# A minibinder against a lettuce deoxynucleoside kinase domain-containing protein

The surface covered by this 87-residue binder was a stretch of strands and loops, where aliphatic and aromatic side chains lay among charged ones. It belonged to a deoxynucleoside kinase domain-containing protein from Lactuca, possibly represented here by a single domain. All structures and outcomes below were computational predictions, presumably reasonable but not measured.

Target sequence: MDENQVFPKVDVHYNGTFVPNPLVYFALEVLQLNEDANEFVFFDFIKYVEKLIDFRCKHVYFYIPEARLSERLQTLQNKCDYSEFLEVANAYRHVDVYIDHDNEPIFEWIQKEQPNNE

Starting binder: MLAEKLISLYEEIKEKHPNASISLLPENDKLVIKRYRRSKKISLEEAEDILALVKRFMEENSGDPEAVEAGLRIEKAVYRRMARLRR

Folding the sequences together gives this model.
Amino acid sequence: MDENQVFPKVDVHYNGTFVPNPLVYFALEVLQLNEDANEFVFFDFIKYVEKLIDFRCKHVYFYIPEARLSERLQTLQNKCDYSEFLEVANAYRHVDVYIDHDNEPIFEWIQKEQPNNE
Amino acid sequence: MLAEKLISLYEEIKEKHPNASISLLPENDKLVIKRYRRSKKISLEEAEDILALVKRFMEENSGDPEAVEAGLRIEKAVYRRMARLRR
């Protein structure tokens, strides 16, 4: 089924929360987008997502499946981030997006879970 | 510690309610939460059951402030979803 998709599958996790130790995102529902992310510029993509979930997106992240441990969760906050997001989406044909409604200190939590903090 | 407690809670939720979204993050691959097909919505009854599991978790760990805080974050997310399901 996924092999026949014309464009990458984007799953948006919203109305949830990040929880540390281990870091996960807990939510009860995921929205799969029906549009090709390649057809958007960053700002229009964010507006599109906000319209669908009926929430303001304070901070947005995406997850890179094969990345190094410290790099797997990336910000999606500007045009440069969006370019990287599209590269990941096109390479893997699937990407997860996470909406942080509470502006949590997620990268501080990630550092604490790694053995050699400085 | 907290990680062991939370993993146990998440595994129970995943087993009983496979439509709940819990994702794999920078931990190794021990906690693999595969998101099932998105076309399924959880029911209000499932959400209420998850809430009960979270409240039990907080009760059982009432002496651990980090566990209670994690439980409160999860509880807030469950209540947020339940409010929308009732509409």

A script chose the changes. Each variant was made from, and compared with, the parent sequence, meaning the best design up to that point.

## The hydrophobic patch around target Phe26 and Leu28

The first change, I22L, lay in the binder's first strand, where Ile22 rested against target Phe26. The modelled interface improved, and this variant became the parent sequence. The binder shifted so that Leu22 reached target Leu28 as well as Phe26, and the backbone of binder Ile42 hydrogen-bonded to target Glu29. Leucine branches farther from the backbone than isoleucine, which may have suited this patch.

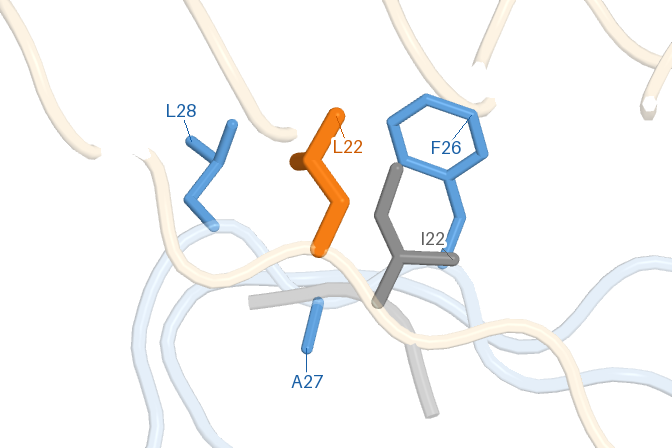
I22L near target Phe26, Ala27 and Leu28, with the old binder laid onto the new pose, the old side chain gray, the new one orange and target residues blue. These views use one predicted model apiece and draw its polar contacts as dashes; the text counts only contacts that most of the models share.

V78T altered a valine in the binder's third helix that leaned on target Leu28. It was predicted to diminish binding. Threonine kept the contact, but probably set a hydroxyl where a methyl had better matched the nonpolar leucine.

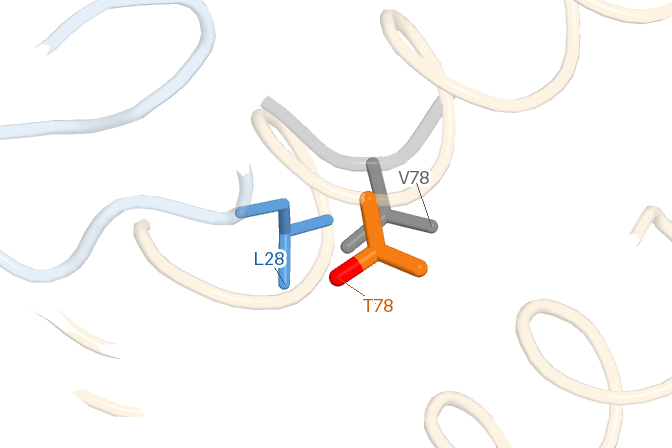
V78T beside target Leu28.

In the binder's first helix, L9F replaced a leucine that only grazed target Phe26. Predicted binding stayed about level, and the change was not kept. The new ring found no lasting partner, while small gains and losses elsewhere apparently cancelled.

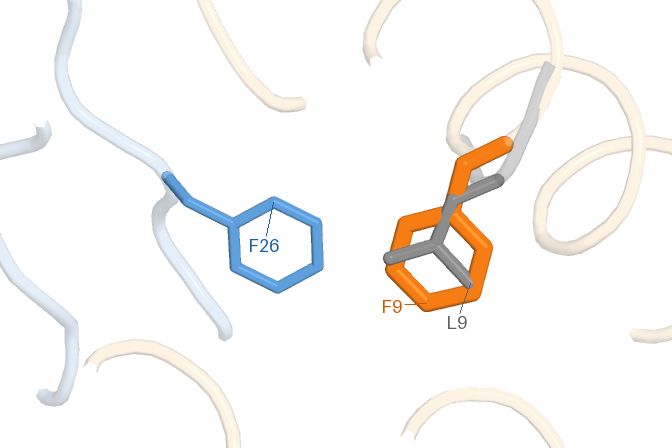
L9F near target Phe26.

## The binder's loops and termini

L25E put a charge in the loop after the first strand, where binder Leu25 then lay against target Tyr98. The modelled interface neither improved nor deteriorated appreciably, so leucine stayed. Glutamate hydrogen-bonded to Tyr98 but also approached target Asp96, and repulsion may have offset the new bond.

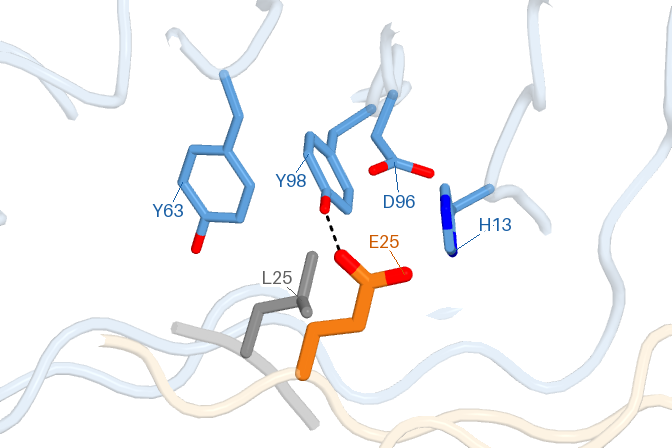
L25E among target His13, Tyr63, Asp96 and Tyr98.

K34Y+K41Q+R87N removed positive charges from the binder's loops. Of the old residues, only Lys41 made even light contact, with target Tyr14, Glu29 and Leu52. The modelled interface deteriorated. Gln41 still brushed Glu29 and the other new residues found no partner, while binder Ile42 lost its hold on Glu29. Weaker attraction to an acidic target was a plausible cause, though no single change could be blamed.

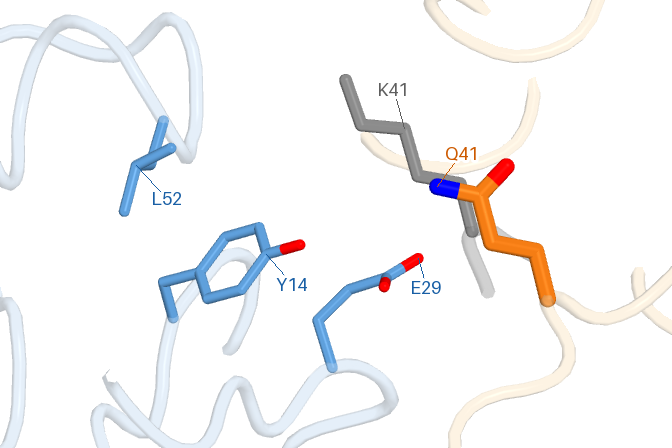
K41Q near target Tyr14, Glu29 and Leu52.

M1S changed the binder's N-terminal methionine, which had no stable contact with the target. It was predicted to boost binding and was carried forward. Ser1 made no stable contact either, so local chemistry did not explain the gain. Farther away, binder Ser21 formed hydrogen bonds to target His13 and the Ala27 backbone, and binder Leu22 traded target Leu28 for Val24.

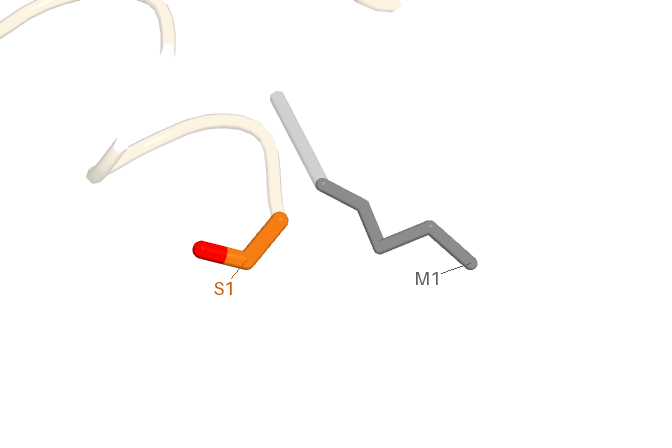
M1S, with no target residue close enough to be drawn.

L25Q revisited binder Leu25, which now nestled among target Phe18, Leu23, Tyr63, Leu73 and Tyr98 and paired with the Leu23 backbone. The modelled interface deteriorated sharply. Glutamine retained only Tyr63, and binder Ser21 lost its hydrogen bonds. A polar side chain probably fitted this hydrophobic pocket poorly. Glutamate may have been tolerated earlier because leucine was not seated there in that parent sequence.

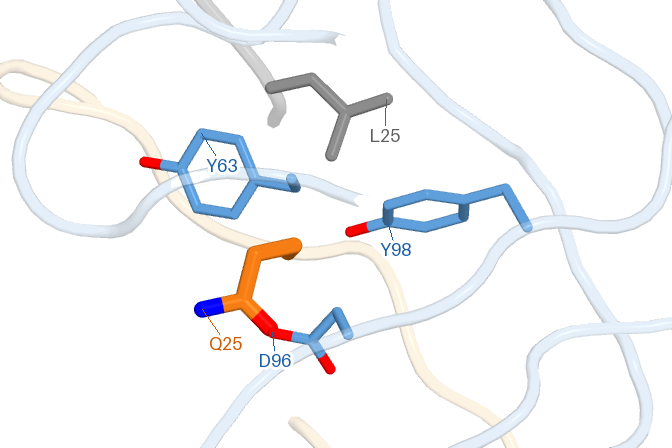
L25Q near target Tyr63, Asp96 and Tyr98, with the old binder laid onto the new pose.

N28G removed a binder loop side chain that had only a glancing contact with target Arg72. Predicted binding was greatly diminished. Glycine had no steady partner, and hydrogen bonds from binder Ser21, Ser23 and Leu25 disappeared. So faint a contact could hardly explain the loss, but added flexibility might have unsettled the neighboring strand.

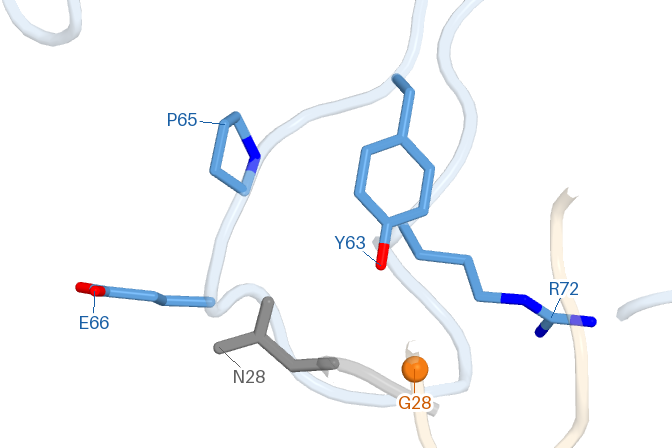
N28G near target Tyr63, Pro65, Glu66 and Arg72.

## Around target Glu29 and Val30

Binder Arg81, in the third helix, lay against target Asn15 and Leu28 and formed a salt bridge with Glu29. With R81Y, the modelled interface deteriorated severely. Tyrosine touched Leu28 and Glu29 but could not pair charges, and binder Ile13 and Ser21 lost contacts too. The missing salt bridge and the rigid ring probably both contributed.

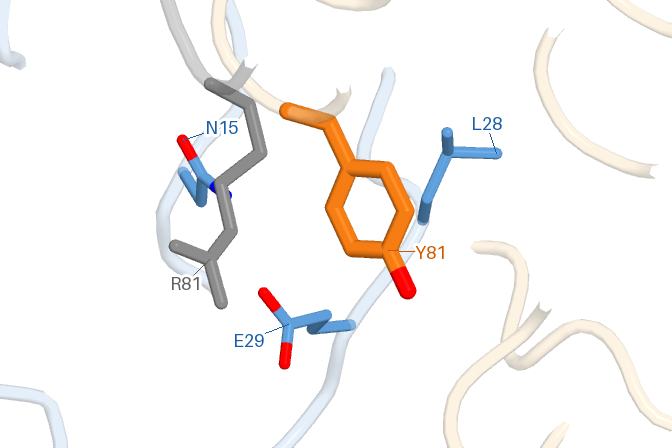
R81Y beside target Asn15, Leu28 and Glu29.

N28D+Y36L+S39I altered binder loop residues: Asn28 skimmed target Arg72, Tyr36 rested on Val30, and Ser39 was loosely near Val30, Leu31 and Gln32. The combination was predicted to diminish binding greatly. Asp28 gained a salt bridge to Arg72, but Leu36 left Val30, Ile39 found no partner, and binder Ser21 and Ser23 lost their bonds to target His13 and Tyr98. The new ion pair evidently could not compensate, although the individual effects remained unresolved.

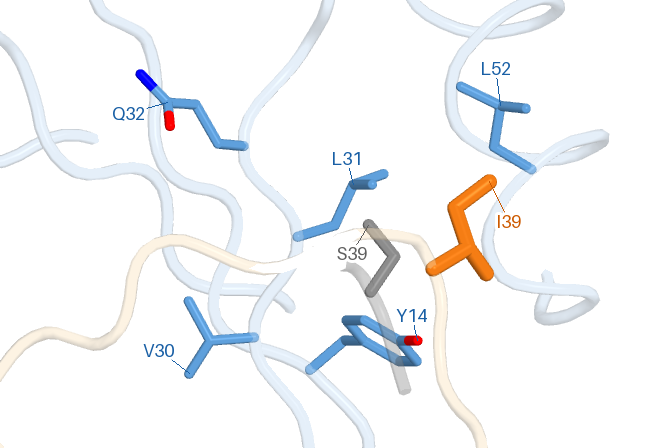
S39I near target Tyr14, Val30, Leu31, Gln32 and Leu52.

S43K replaced a binder loop serine that made no consistent contact with the target. Predicted binding was essentially unchanged, and the parent sequence stood. Lysine also stayed clear of the target, presumably leaving its charge little to do.

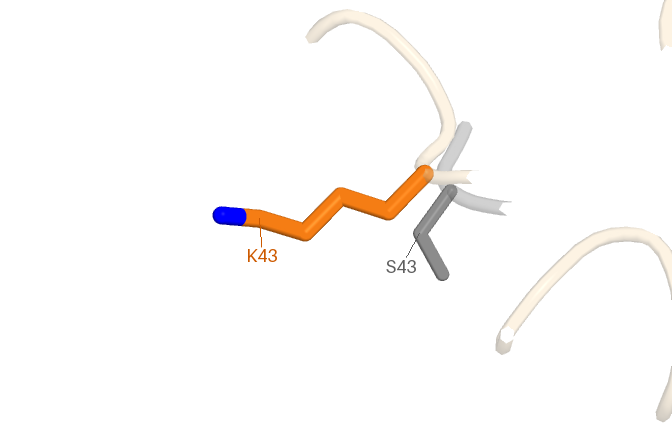
S43K, with no target residue near enough to appear.

## Along the target segment from Thr17 to Phe26

L22I restored the original strand residue where binder Leu22 now touched target Val24 and Phe26. The modelled interface deteriorated markedly. Isoleucine kept both partners, but binder Ser21 lost its bond to target His13 and binder Ile42 let go of Glu29. Together with I22L, this suggested that side-chain shape here governed how the wider interface settled.

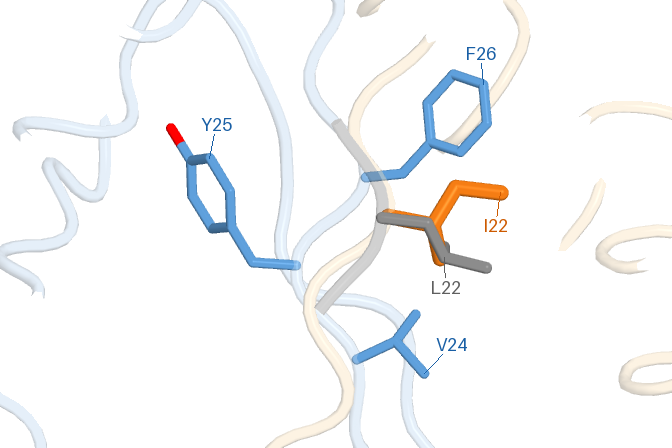
L22I beside target Val24, Tyr25 and Phe26.

R73P fell in the third helix, where binder Arg73 stretched across target Val19, Pro20 and Trp109 and formed a salt bridge with Glu104. A large drop in binding was predicted. Proline touched only target Thr17, and contacts along the binder's first strand were lost. It lacked arginine's reach and charge, and may also have distorted the helix.

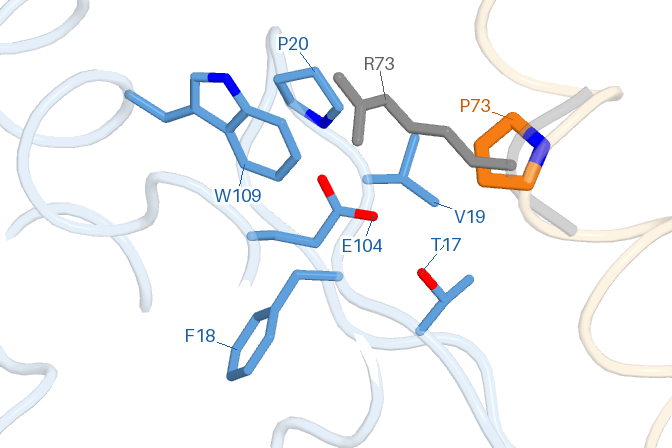
R73P near target Thr17, Phe18, Val19, Pro20, Glu104 and Trp109.

P26A+E27G+S43K combined changes in the loop after the first strand with the lysine tried earlier. Binder Pro26 had lightly touched target Pro22, Leu23, Leu69, Arg72 and Glu113, Glu27 had skimmed Leu69 and Arg72, and Ser43 had no steady partner. The modelled interface improved, and the whole set entered the parent sequence.

Ala26 paired with the target Leu23 backbone, the Gly27 backbone bonded to Arg72, and binder Lys30 gained contact with target Tyr63 and a salt bridge to Asp96. Replacing proline freed a backbone NH, and glycine may have let the loop bend closer. Lys43 remained out of contact and had been neutral alone, so the gain probably came from positions 26 and 27, whose shares could not be separated.

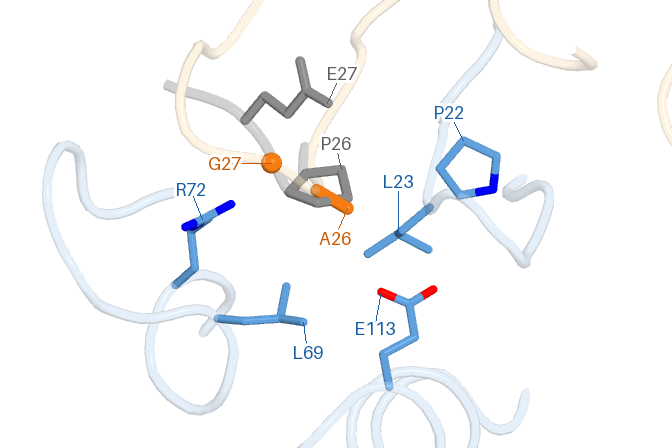
P26A and E27G near target Pro22, Leu23, Leu69, Arg72 and Glu113.

## The flanking loop and the third helix

S39W+K41H+I42N rebuilt a binder loop in which Ser39 touched target Leu31 and bonded to the Gln32 backbone, Lys41 bonded to the Leu52 backbone, and Ile42 lay against Glu29 with a backbone hydrogen bond. Predicted binding diminished steeply. Trp39 and His41 found no stable partners, Asn42 only brushed target Leu28 and Glu29, and the binder moved. The loop had probably helped to fix its orientation, though no change was tested singly.

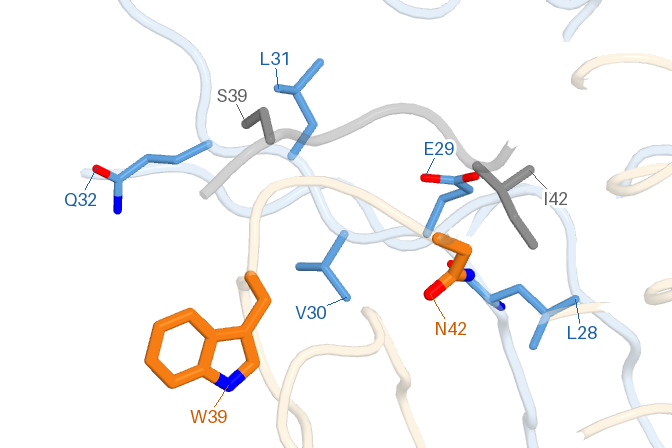
I42N and S39W near target Leu28, Glu29, Val30, Leu31 and Gln32.

S21H+A26S+R80K spanned the binder's strand, loop and helix. Ser21 had bonded to target His13 and the Ala27 backbone, and Ala26 to the Leu23 backbone. Arg80 had bonded to the target Gly16 backbone, touched His101 and formed a salt bridge with Asp102. The modelled interface deteriorated drastically, and the binder could no longer be placed with confidence. Crowding by histidine or the loss of arginine's hydrogen bonds might have been responsible, but no reliable contacts remained to show it.

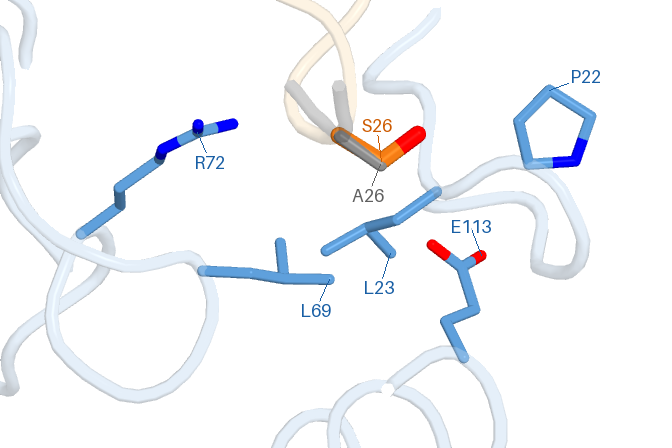
A26S near target Pro22, Leu23, Leu69, Arg72 and Glu113.

R73V+A77L+R80Y made the third helix more hydrophobic. Binder Arg73 and Arg80 had formed salt bridges with target Glu104 and Asp102, while Ala77 sat against Gly16 and Thr17. This variant was predicted to diminish binding substantially. Val73 only grazed target Thr17, Leu77 reached Gly16, Phe26 and Leu28, and Tyr80 moved onto Phe55. The added nonpolar contact apparently did not replace the lost ion pairs, and leucine's bulk may also have displaced the helix.

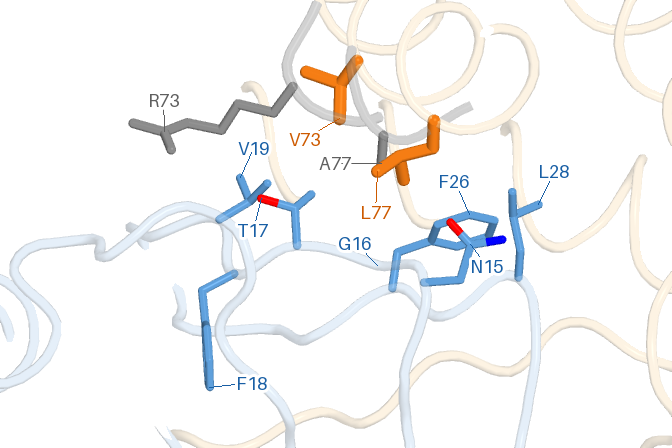
A77L and R73V near target Asn15, Gly16, Thr17, Phe18, Val19, Phe26 and Leu28.

R81M returned to binder Arg81, still against target Asn15 and Leu28 and paired with Glu29. The modelled interface deteriorated. Methionine preserved the Asn15 and Leu28 contacts but not the salt bridge, and binder Ser39 and Lys41 lost their hydrogen bonds to the target. Its flexible chain may have mimicked arginine better than tyrosine had, but both results pointed to a need for the charge.

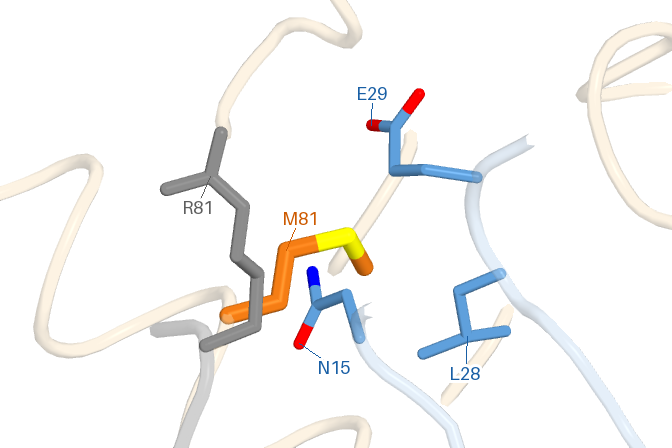
R81M beside target Asn15, Leu28 and Glu29.

## What the target favored

The best design carried M1S+I22L+P26A+E27G+S43K. Its modelled interface was greatly improved over the start and was predicted with confidence.

Final binder: SLAEKLISLYEEIKEKHPNASLSLLAGNDKLVIKRYRRSKKIKLEEAEDILALVKRFMEENSGDPEAVEAGLRIEKAVYRRMARLRR

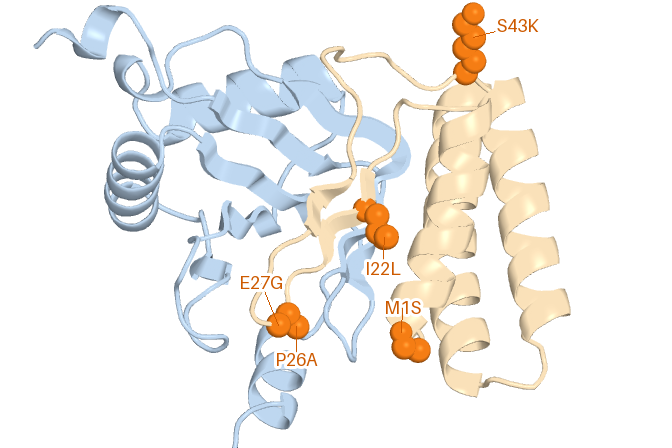
The final complex, with the target pale blue, the binder pale orange and side chains that differ from the start shown as orange spheres.

The predictions favored a binder strand and loop laid along the target's backbone, with Ser21, Ser23, Leu25 and Ala26 bonding to target Ala27, Tyr25 and Leu23. The serine side chains added bonds to target His13 and Tyr98. Alanine and glycine at binder positions 26 and 27 were favored as a pair, while Asn28 was best left alone.

Nonpolar side chains suited the center: leucine rather than isoleucine at binder position 22 against target Val24 and Phe26, leucine at 25 in the pocket around Phe18 and Tyr63, and valine at 78 against Leu28.

At the acidic rim, the predictions favored binder Arg73 and Arg81, facing target Glu104 and Glu29. Binder Arg80, facing Asp102, and the loop residues Ser39, Lys41 and Ile42 also appeared worth keeping, though they were changed only in combinations. The things to avoid were polar groups in well-seated hydrophobic sites, proline or other uncharged replacements for the helix arginines, and bulky substitutions in the flanking loop.